# Exploring a nanobody's grip on an ArnR1-like winged helix-turn-helix domain

The surface this nanobody covers is built mostly from helices. It combines a polar patch, including an aspartate and a serine, with a stretch rich in leucine and tyrosine and a hydrophobic tail at the C-terminus. It belongs to an ArnR1-like winged helix-turn-helix domain-containing protein from Thermoprotei. All the structures and binding outcomes here come from computation, and none from measurement.

Target sequence: MDKRSNSISIDLNVIFRILDVISDQQPHIVNEITAKAGLSKATAVKYIPLLELLGLVEIRGRKPKRVLITEKGLRIYTEMLKLYGLLGIQVP

Starting nanobody: QVQLVESGGGLVQAGGSLRLSCAASGSRHRFFEMGWYRQAPGKQRELVAAIDIFDNPEYADSVKGRFTLSRDNAKNTVYLQMNSLKPEDTAVYYCNVEYAGSYWGQGTQVTVSS

A model of the two together, with the target as the first chain:
Amino acid sequence: MDKRSNSISIDLNVIFRILDVISDQQPHIVNEITAKAGLSKATAVKYIPLLELLGLVEIRGRKPKRVLITEKGLRIYTEMLKLYGLLGIQVP
Amino acid sequence: QVQLVESGGGLVQAGGSLRLSCAASGSRHRFFEMGWYRQAPGKQRELVAAIDIFDNPEYADSVKGRFTLSRDNAKNTVYLQMNSLKPEDTAVYYCNVEYAGSYWGQGTQVTVSS
């Protein structure tokens, strides 16, 4: 009997794209984020709750849900920018 | 690409004031740092003032109390108000922004005559 679980991978470029859209620290609705970040709806449904769990975003309201970047989220966003700069590659 | 447009330099008598501005274009994103550096002839480029993504400013000791940095996030523009200018402030002033990489303006000359 094989107890091996499926691996879960996290695409850091997806995280960056979401944080980049909301980096202005204004409330954004999920459909706006999805469109501006160039994500499928399935991807956004997976990642936005993950970002809330990690403390990178705060979700307000329900009709519609509004997403705000947290202080931790801005800090992570800044570190990602520094990494892209050190690598000398374009941001996703 | 980030392109920087600097303005506001010139010649001024000691005790006078100047206001530098730098507009960053070509990016819709928040820069995690924006500010000004200066370089006098024969000296290394030094920080004058910078503001981080949390709007916390930092100033060189030599300009504290005389220079004020402010930022308009909607315009991606940073301003340096320079009051009580001294001949020692004479330098080329460079706008700097940090994003994914460091970007620099062409520089603007500030000359303070005694």

Residues are numbered sequentially along each chain, with no antibody numbering scheme. At the outset, the nanobody's CDR1 places H29 against target D20, R30 against S23 and D24, and F32 against T78, L81 and K82. In CDR2, I53 meets target L74 and Y77, while F54 meets E71, L74 and R75. Y99 in CDR3 rests on target L81 and V91.

A script picks the mutations, which are always in the nanobody. Each mutant is built from and compared with the parent sequence, meaning the best design so far.

## F54→N and Y99→L

What happens when F54→N and Y99→L replace aromatic rings with smaller side chains? Predicted affinity falls sharply, and the parent sequence stays.

The model can no longer place the nanobody reliably. Asparagine offers little of the nonpolar surface that F54 lays against target L74, and leucine has less reach than the tyrosine touching L81 and V91. Either change could be responsible.

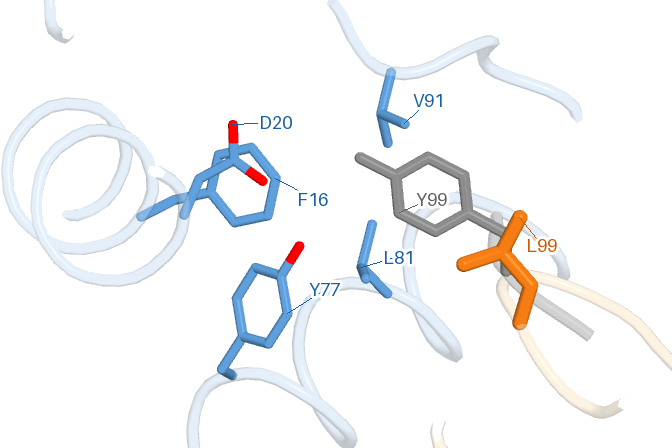
Y99→L near target F16, D20, Y77, L81 and V91, with the old side chain in gray, the new one in orange and target residues in blue. Here and below, any dashes link polar atoms that lie close in one sampled model; the description keeps to bonds found in a majority of the models.

## Y99→R

How does a positive charge fare in CDR3, through Y99→R? Predicted binding is improved, and this mutant becomes the parent sequence.

Arginine keeps tyrosine's contact with target L81, then adds a salt bridge to D20 and hydrogen bonds to Y77 and the backbone of P92. Nanobody A100 picks up target V91, and R30 gains a hydrogen bond to the backbone of target S23. Arginine's dual character probably explains the gain: its hydrocarbon stem suits the leucine, while its charged tip reaches polar partners.

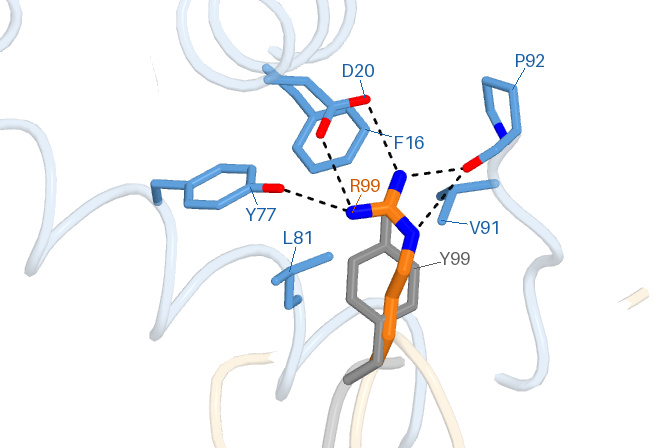
Y99→R among target F16, D20, Y77, L81, V91 and P92.

## F32→W and F54→D

Can the interface take F32→W together with F54→D? The pair is predicted to destabilize the complex severely and is discarded.

No dependable binding arrangement emerges. Tryptophan adds bulk where F32 meets target T78, L81 and K82, while aspartate puts a negative charge where F54 lies beside target E71 and L74. This mutant cannot separate the two effects.

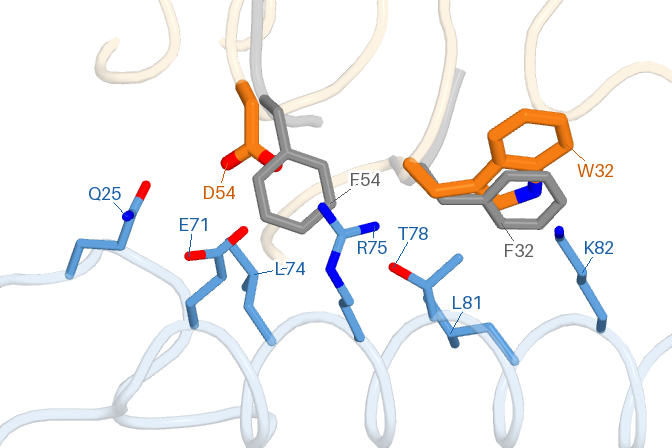
F32→W and F54→D laid onto the parent's pose, with target Q25, E71, L74, R75, T78, L81 and K82.

## R99→E

What does reversing a charge with R99→E do? The modelled interaction gets much weaker, so arginine stays.

The nanobody's position becomes uncertain. Glutamate would probably repel target D20, arginine's salt-bridge partner, and it cannot donate a hydrogen bond to the backbone of P92.

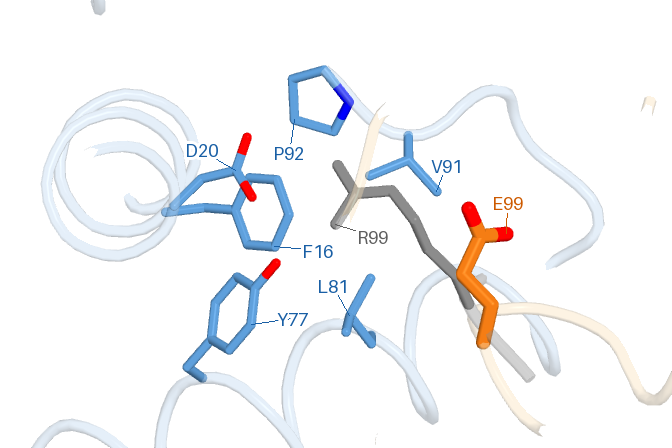
R99→E with target F16, D20, Y77, L81, V91 and P92.

## F32→W

How does F32→W behave alone? It underperforms badly in silico and is dropped.

This mutation is enough to leave the model without a trustworthy complex, even with F54 intact. The space against target T78, L81 and K82 may fit phenylalanine's single ring but not tryptophan's fused pair.

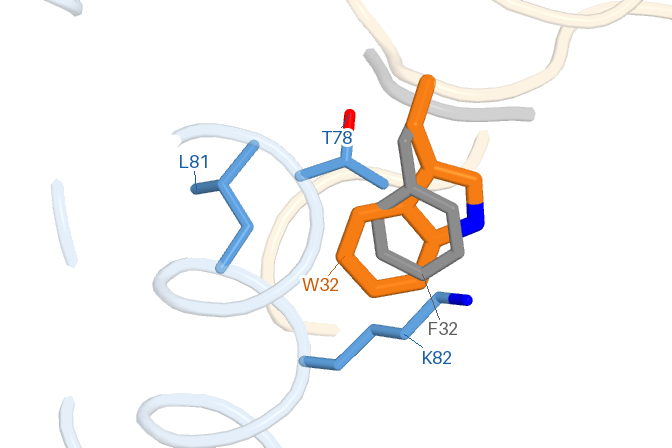
F32→W beside target T78, L81 and K82.

## R28→K and I53→F

What comes of combining R28→K in CDR1 with I53→F in CDR2? Predicted binding is greatly reduced, and neither is kept.

The model finds no convincing placement. R28 has no steady target contact in this parent, whereas I53 sits against target L74 and Y77. Crowding by the new ring is therefore a reasonable suspicion, though neither mutation is tested alone.

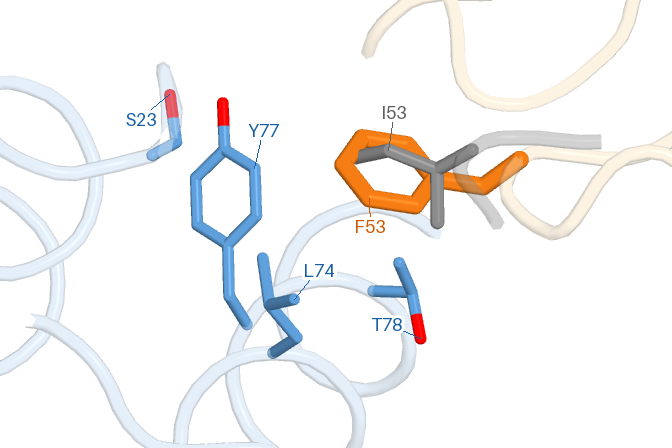
I53→F near target S23, L74, Y77 and T78.

## H29→G and I53→L

And if the pair is H29→G and I53→L? The mutant outperforms its parent in silico, and both mutations are carried forward.

Glycine gives up histidine's hydrogen bond to target D20 and only grazes D20, Y77 and P92. Leucine keeps isoleucine's partners, L74 and Y77. The new contacts appear elsewhere: nanobody R28 meets target P92, the backbone of R30 hydrogen-bonds to target Y77, and R99 reaches target V91. Glycine may let CDR1 settle differently, or leucine's branching may fit better, so the credit remains shared.

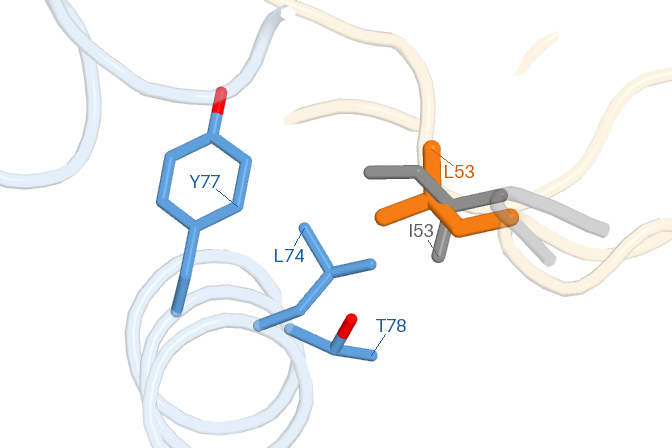
I53→L beside target L74, Y77 and T78.

## S27→Y

What does a larger side chain in CDR1, from S27→Y, bring? Predicted affinity drops steeply, so serine remains.

Tyrosine rests against target P92, which serine only brushes, but nanobody R99 and A100 both lose target V91. The ring may shift the target's tail away from CDR3, making one local contact at the expense of others.

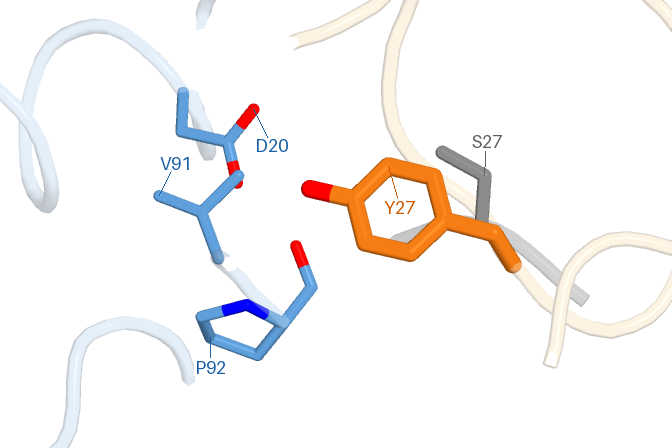
S27→Y near target D20, V91 and P92.

## F32→E

How does swapping a ring for an acid, F32→E, play out? The modelled interaction gets weaker, and the parent sequence is retained.

Glutamate still touches target L81 but loses T78 and K82, and nanobody R99 also loses L81. No salt bridge to target K82 appears. Together with the tryptophan result, this suggests a site that prefers a nonpolar side chain of about phenylalanine's size.

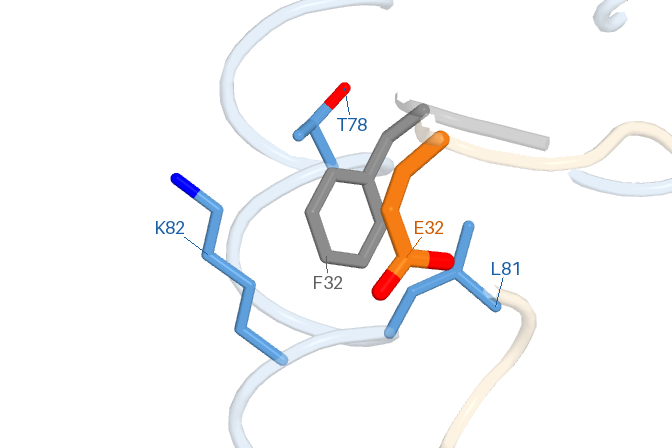
F32→E beside target T78, L81 and K82.

## F54→W and R99→W

What about a tryptophan each in CDR2 and CDR3, with F54→W and R99→W? The combination is predicted to destabilize the complex strongly and goes no further.

The binding geometry is no longer well defined. Position 54 stays aromatic but grows beside target E71, L74 and R75, while position 99 loses the charge that pairs with D20. This result says little about either tryptophan alone.

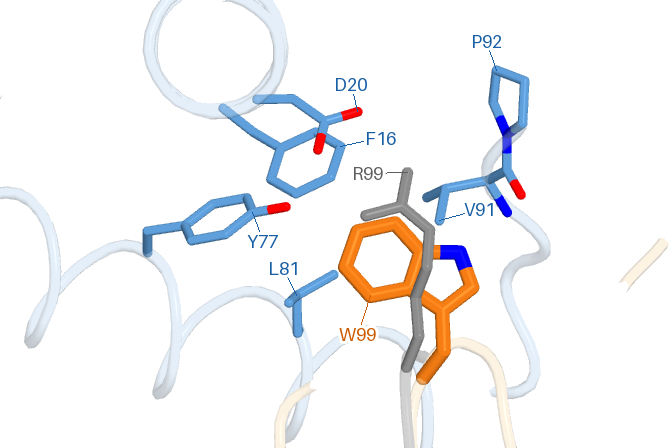
R99→W laid onto the parent's pose, with target F16, D20, Y77, L81, V91 and P92.

## G101→K

Does adding lysine to CDR3 with G101→K make a difference? Predicted binding is essentially unchanged, and the parent sequence keeps its place.

Glycine skims target G85, and lysine merely skims Q90 instead, suggesting a position at the rim of the interface. Meanwhile, nanobody R30 gains a salt bridge to target D24 and changes how it hydrogen-bonds to S23, with no net predicted benefit.

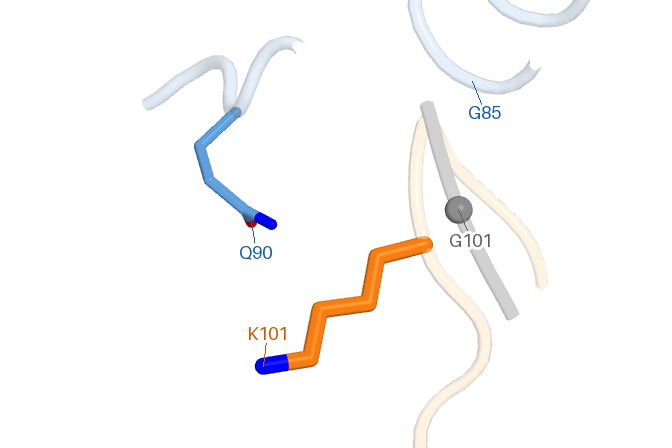
G101→K near target G85 and Q90.

## R99→L

How does the purely hydrophobic option R99→L compare? It falls far behind in silico and is set aside.

The model cannot settle on a complex. Leucine might suit target L81 and V91, but it is shorter than arginine and cannot make the polar links to D20, Y77 and P92. Hydrophobicity alone seems insufficient here.

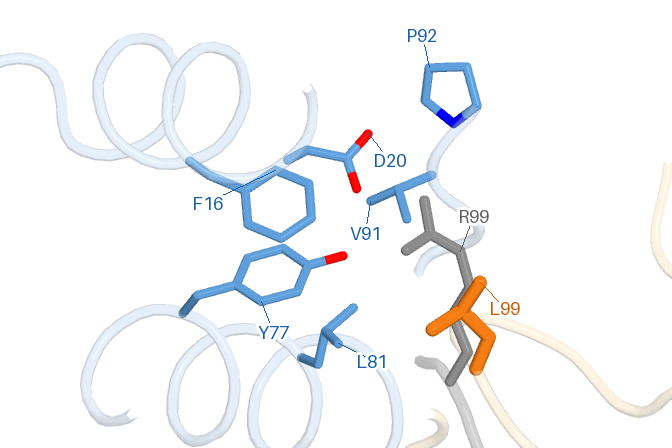
R99→L with target F16, D20, Y77, L81, V91 and P92.

## F54→E

What follows from putting an acid in CDR2 with F54→E? Predicted affinity falls a long way, so phenylalanine stays.

Again the nanobody's placement is unreliable. Target R75 might look like a partner for glutamate, but E71 is also close, and L74 would lose its aromatic neighbor. The ring probably benefits from lying across the leucine and the hydrocarbon stems of those charged residues.

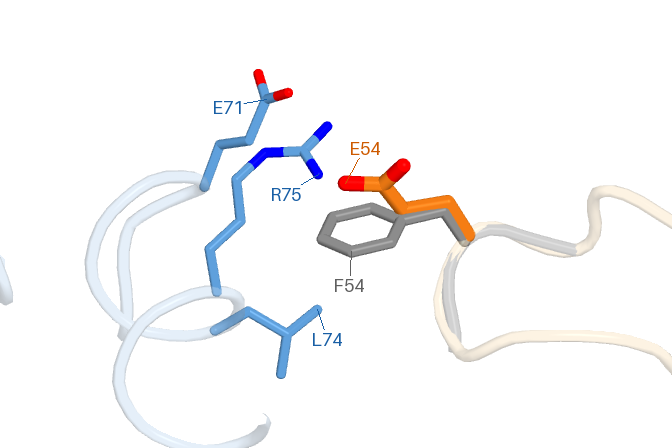
F54→E laid onto the parent's pose, with target E71, L74 and R75.

## R30→W and F54→L

Where do R30→W and F54→L together lead? The modelled interaction becomes far weaker, and both are left behind.

Tryptophan touches target S23 and D24 and keeps the backbone hydrogen bond to Y77, but loses arginine's bond to the S23 backbone. Leucine at 54 retains only target E71, letting go of L74 and R75. Nanobody L53 gains a backbone hydrogen bond to target Q25, apparently too little to compensate. Both mutated sites lose something, so the blame cannot be assigned.

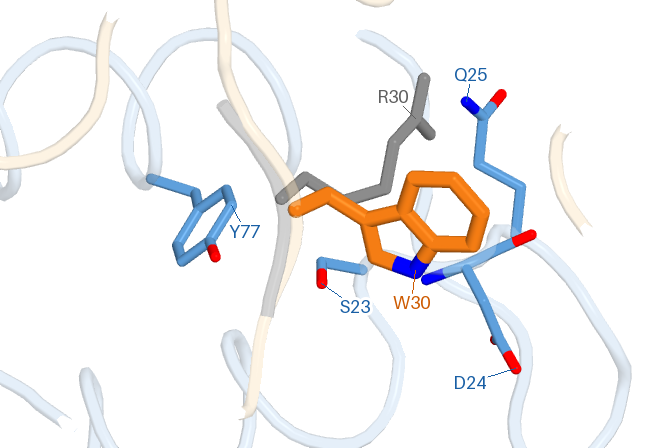
R30→W near target S23, D24, Q25 and Y77.

## R99→W

What does R99→W do by itself? Predicted binding is heavily reduced, and the parent sequence is unchanged.

No credible arrangement is found, even with F54 present. Tryptophan is bulky, rigid and neutral, so it probably cannot reproduce arginine's path past target L81 to D20, Y77 and P92.

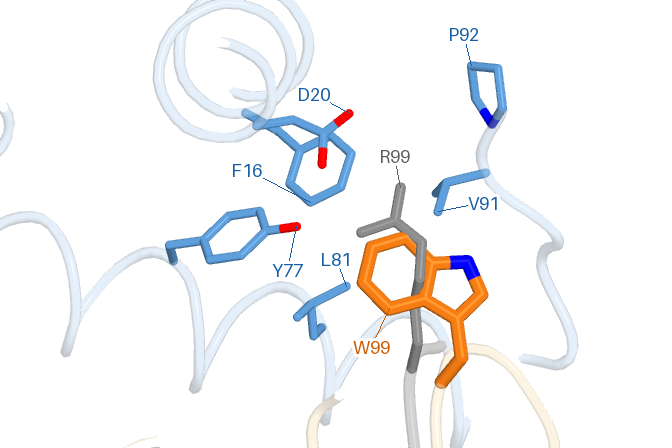
R99→W with target F16, D20, Y77, L81, V91 and P92.

## R30→S

What is the effect of shortening a CDR1 side chain with R30→S? It is predicted to stabilize the complex, and this mutant takes over as the parent sequence.

Arginine hydrogen-bonds to the backbone of target S23 and, through its own backbone, to Y77. Serine keeps those links and adds further hydrogen bonding to S23, using both its hydroxyl and its backbone. Nanobody R28 also gains target R17 and V21. A small polar residue may let the loop nestle closer to the helix.

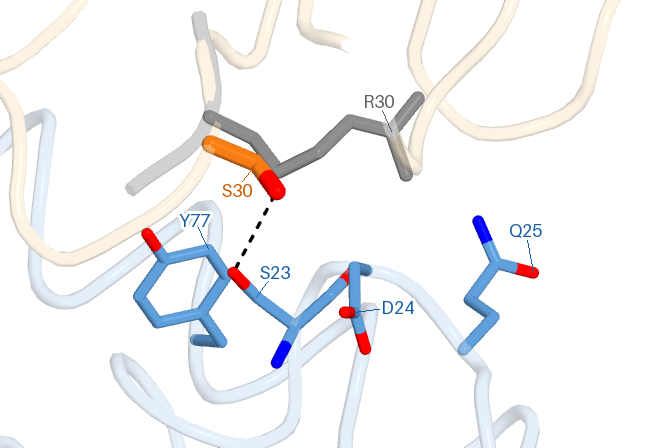
R30→S near target S23, D24, Q25 and Y77.

## S27→F and R99→Y

How do the aromatic mutations S27→F and R99→Y fare together? The mutant underperforms by a wide margin in silico and is not kept.

The complex becomes too uncertain to read contacts from. Restoring tyrosine at 99 removes the salt bridge to target D20, and phenylalanine at 27 may disturb the tail around P92, as tyrosine seems to. Both could contribute.

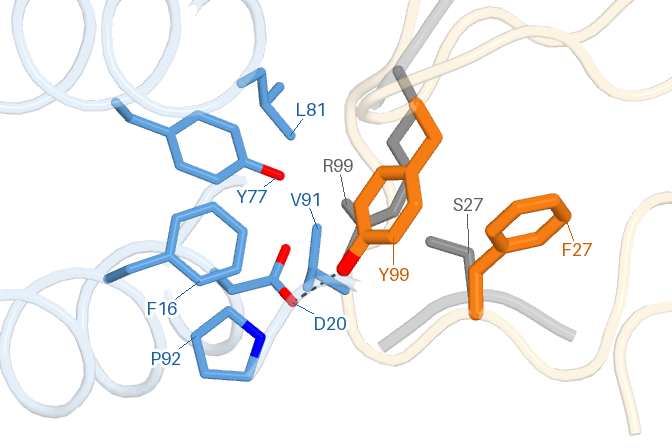
R99→Y and S27→F with target F16, D20, Y77, L81, V91 and P92.

## The resulting nanobody

The best design carries H29→G, R30→S, I53→L and Y99→R. Its predicted binding is far better than that of the starting nanobody, and its interface is modelled with confidence.

Final sequence: QVQLVESGGGLVQAGGSLRLSCAASGSRGSFFEMGWYRQAPGKQRELVAAIDLFDNPEYADSVKGRFTLSRDNAKNTVYLQMNSLKPEDTAVYYCNVERAGSYWGQGTQVTVSS

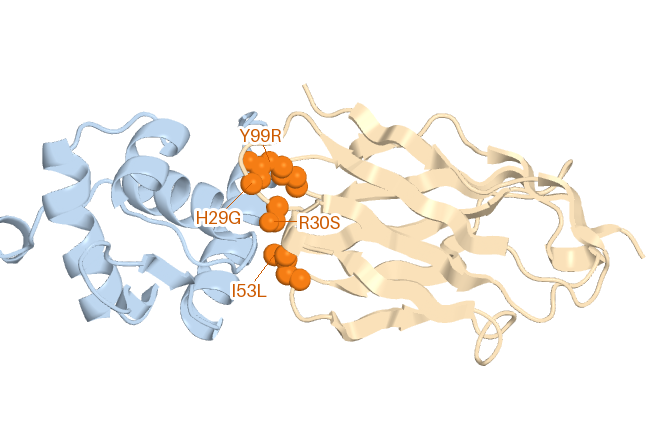
The final complex, with the target in pale blue, the nanobody in pale orange and side chains that differ from the start as orange spheres.

## What this target wants

The predictions favor arginine at nanobody position 99, where it spans target L81 and V91, pairs with D20, and hydrogen-bonds to Y77 and the P92 backbone. In the final model, nanobody R28 also forms a salt bridge to D20, while A100 rests against target Y84 and V91.

Along the target's leucine-rich helix, they favor phenylalanine at nanobody 32 against T78, L81 and K82, and at 54 against E71, L74 and R75. An aliphatic side chain at 53 suits target L74 and Y77. Near target S23, they prefer a small hydrogen-bonding serine at 30. Glycine at 29 and leucine at 53 are supported only as a pair.

The predictions argue against acids at nanobody 32, 54 and 99, tryptophan at 32 or 99, leucine at 99, and tyrosine at 27. Overall, the modelled surface rewards closely fitted nonpolar side chains, a compact CDR1 and a positive charge that reaches target D20.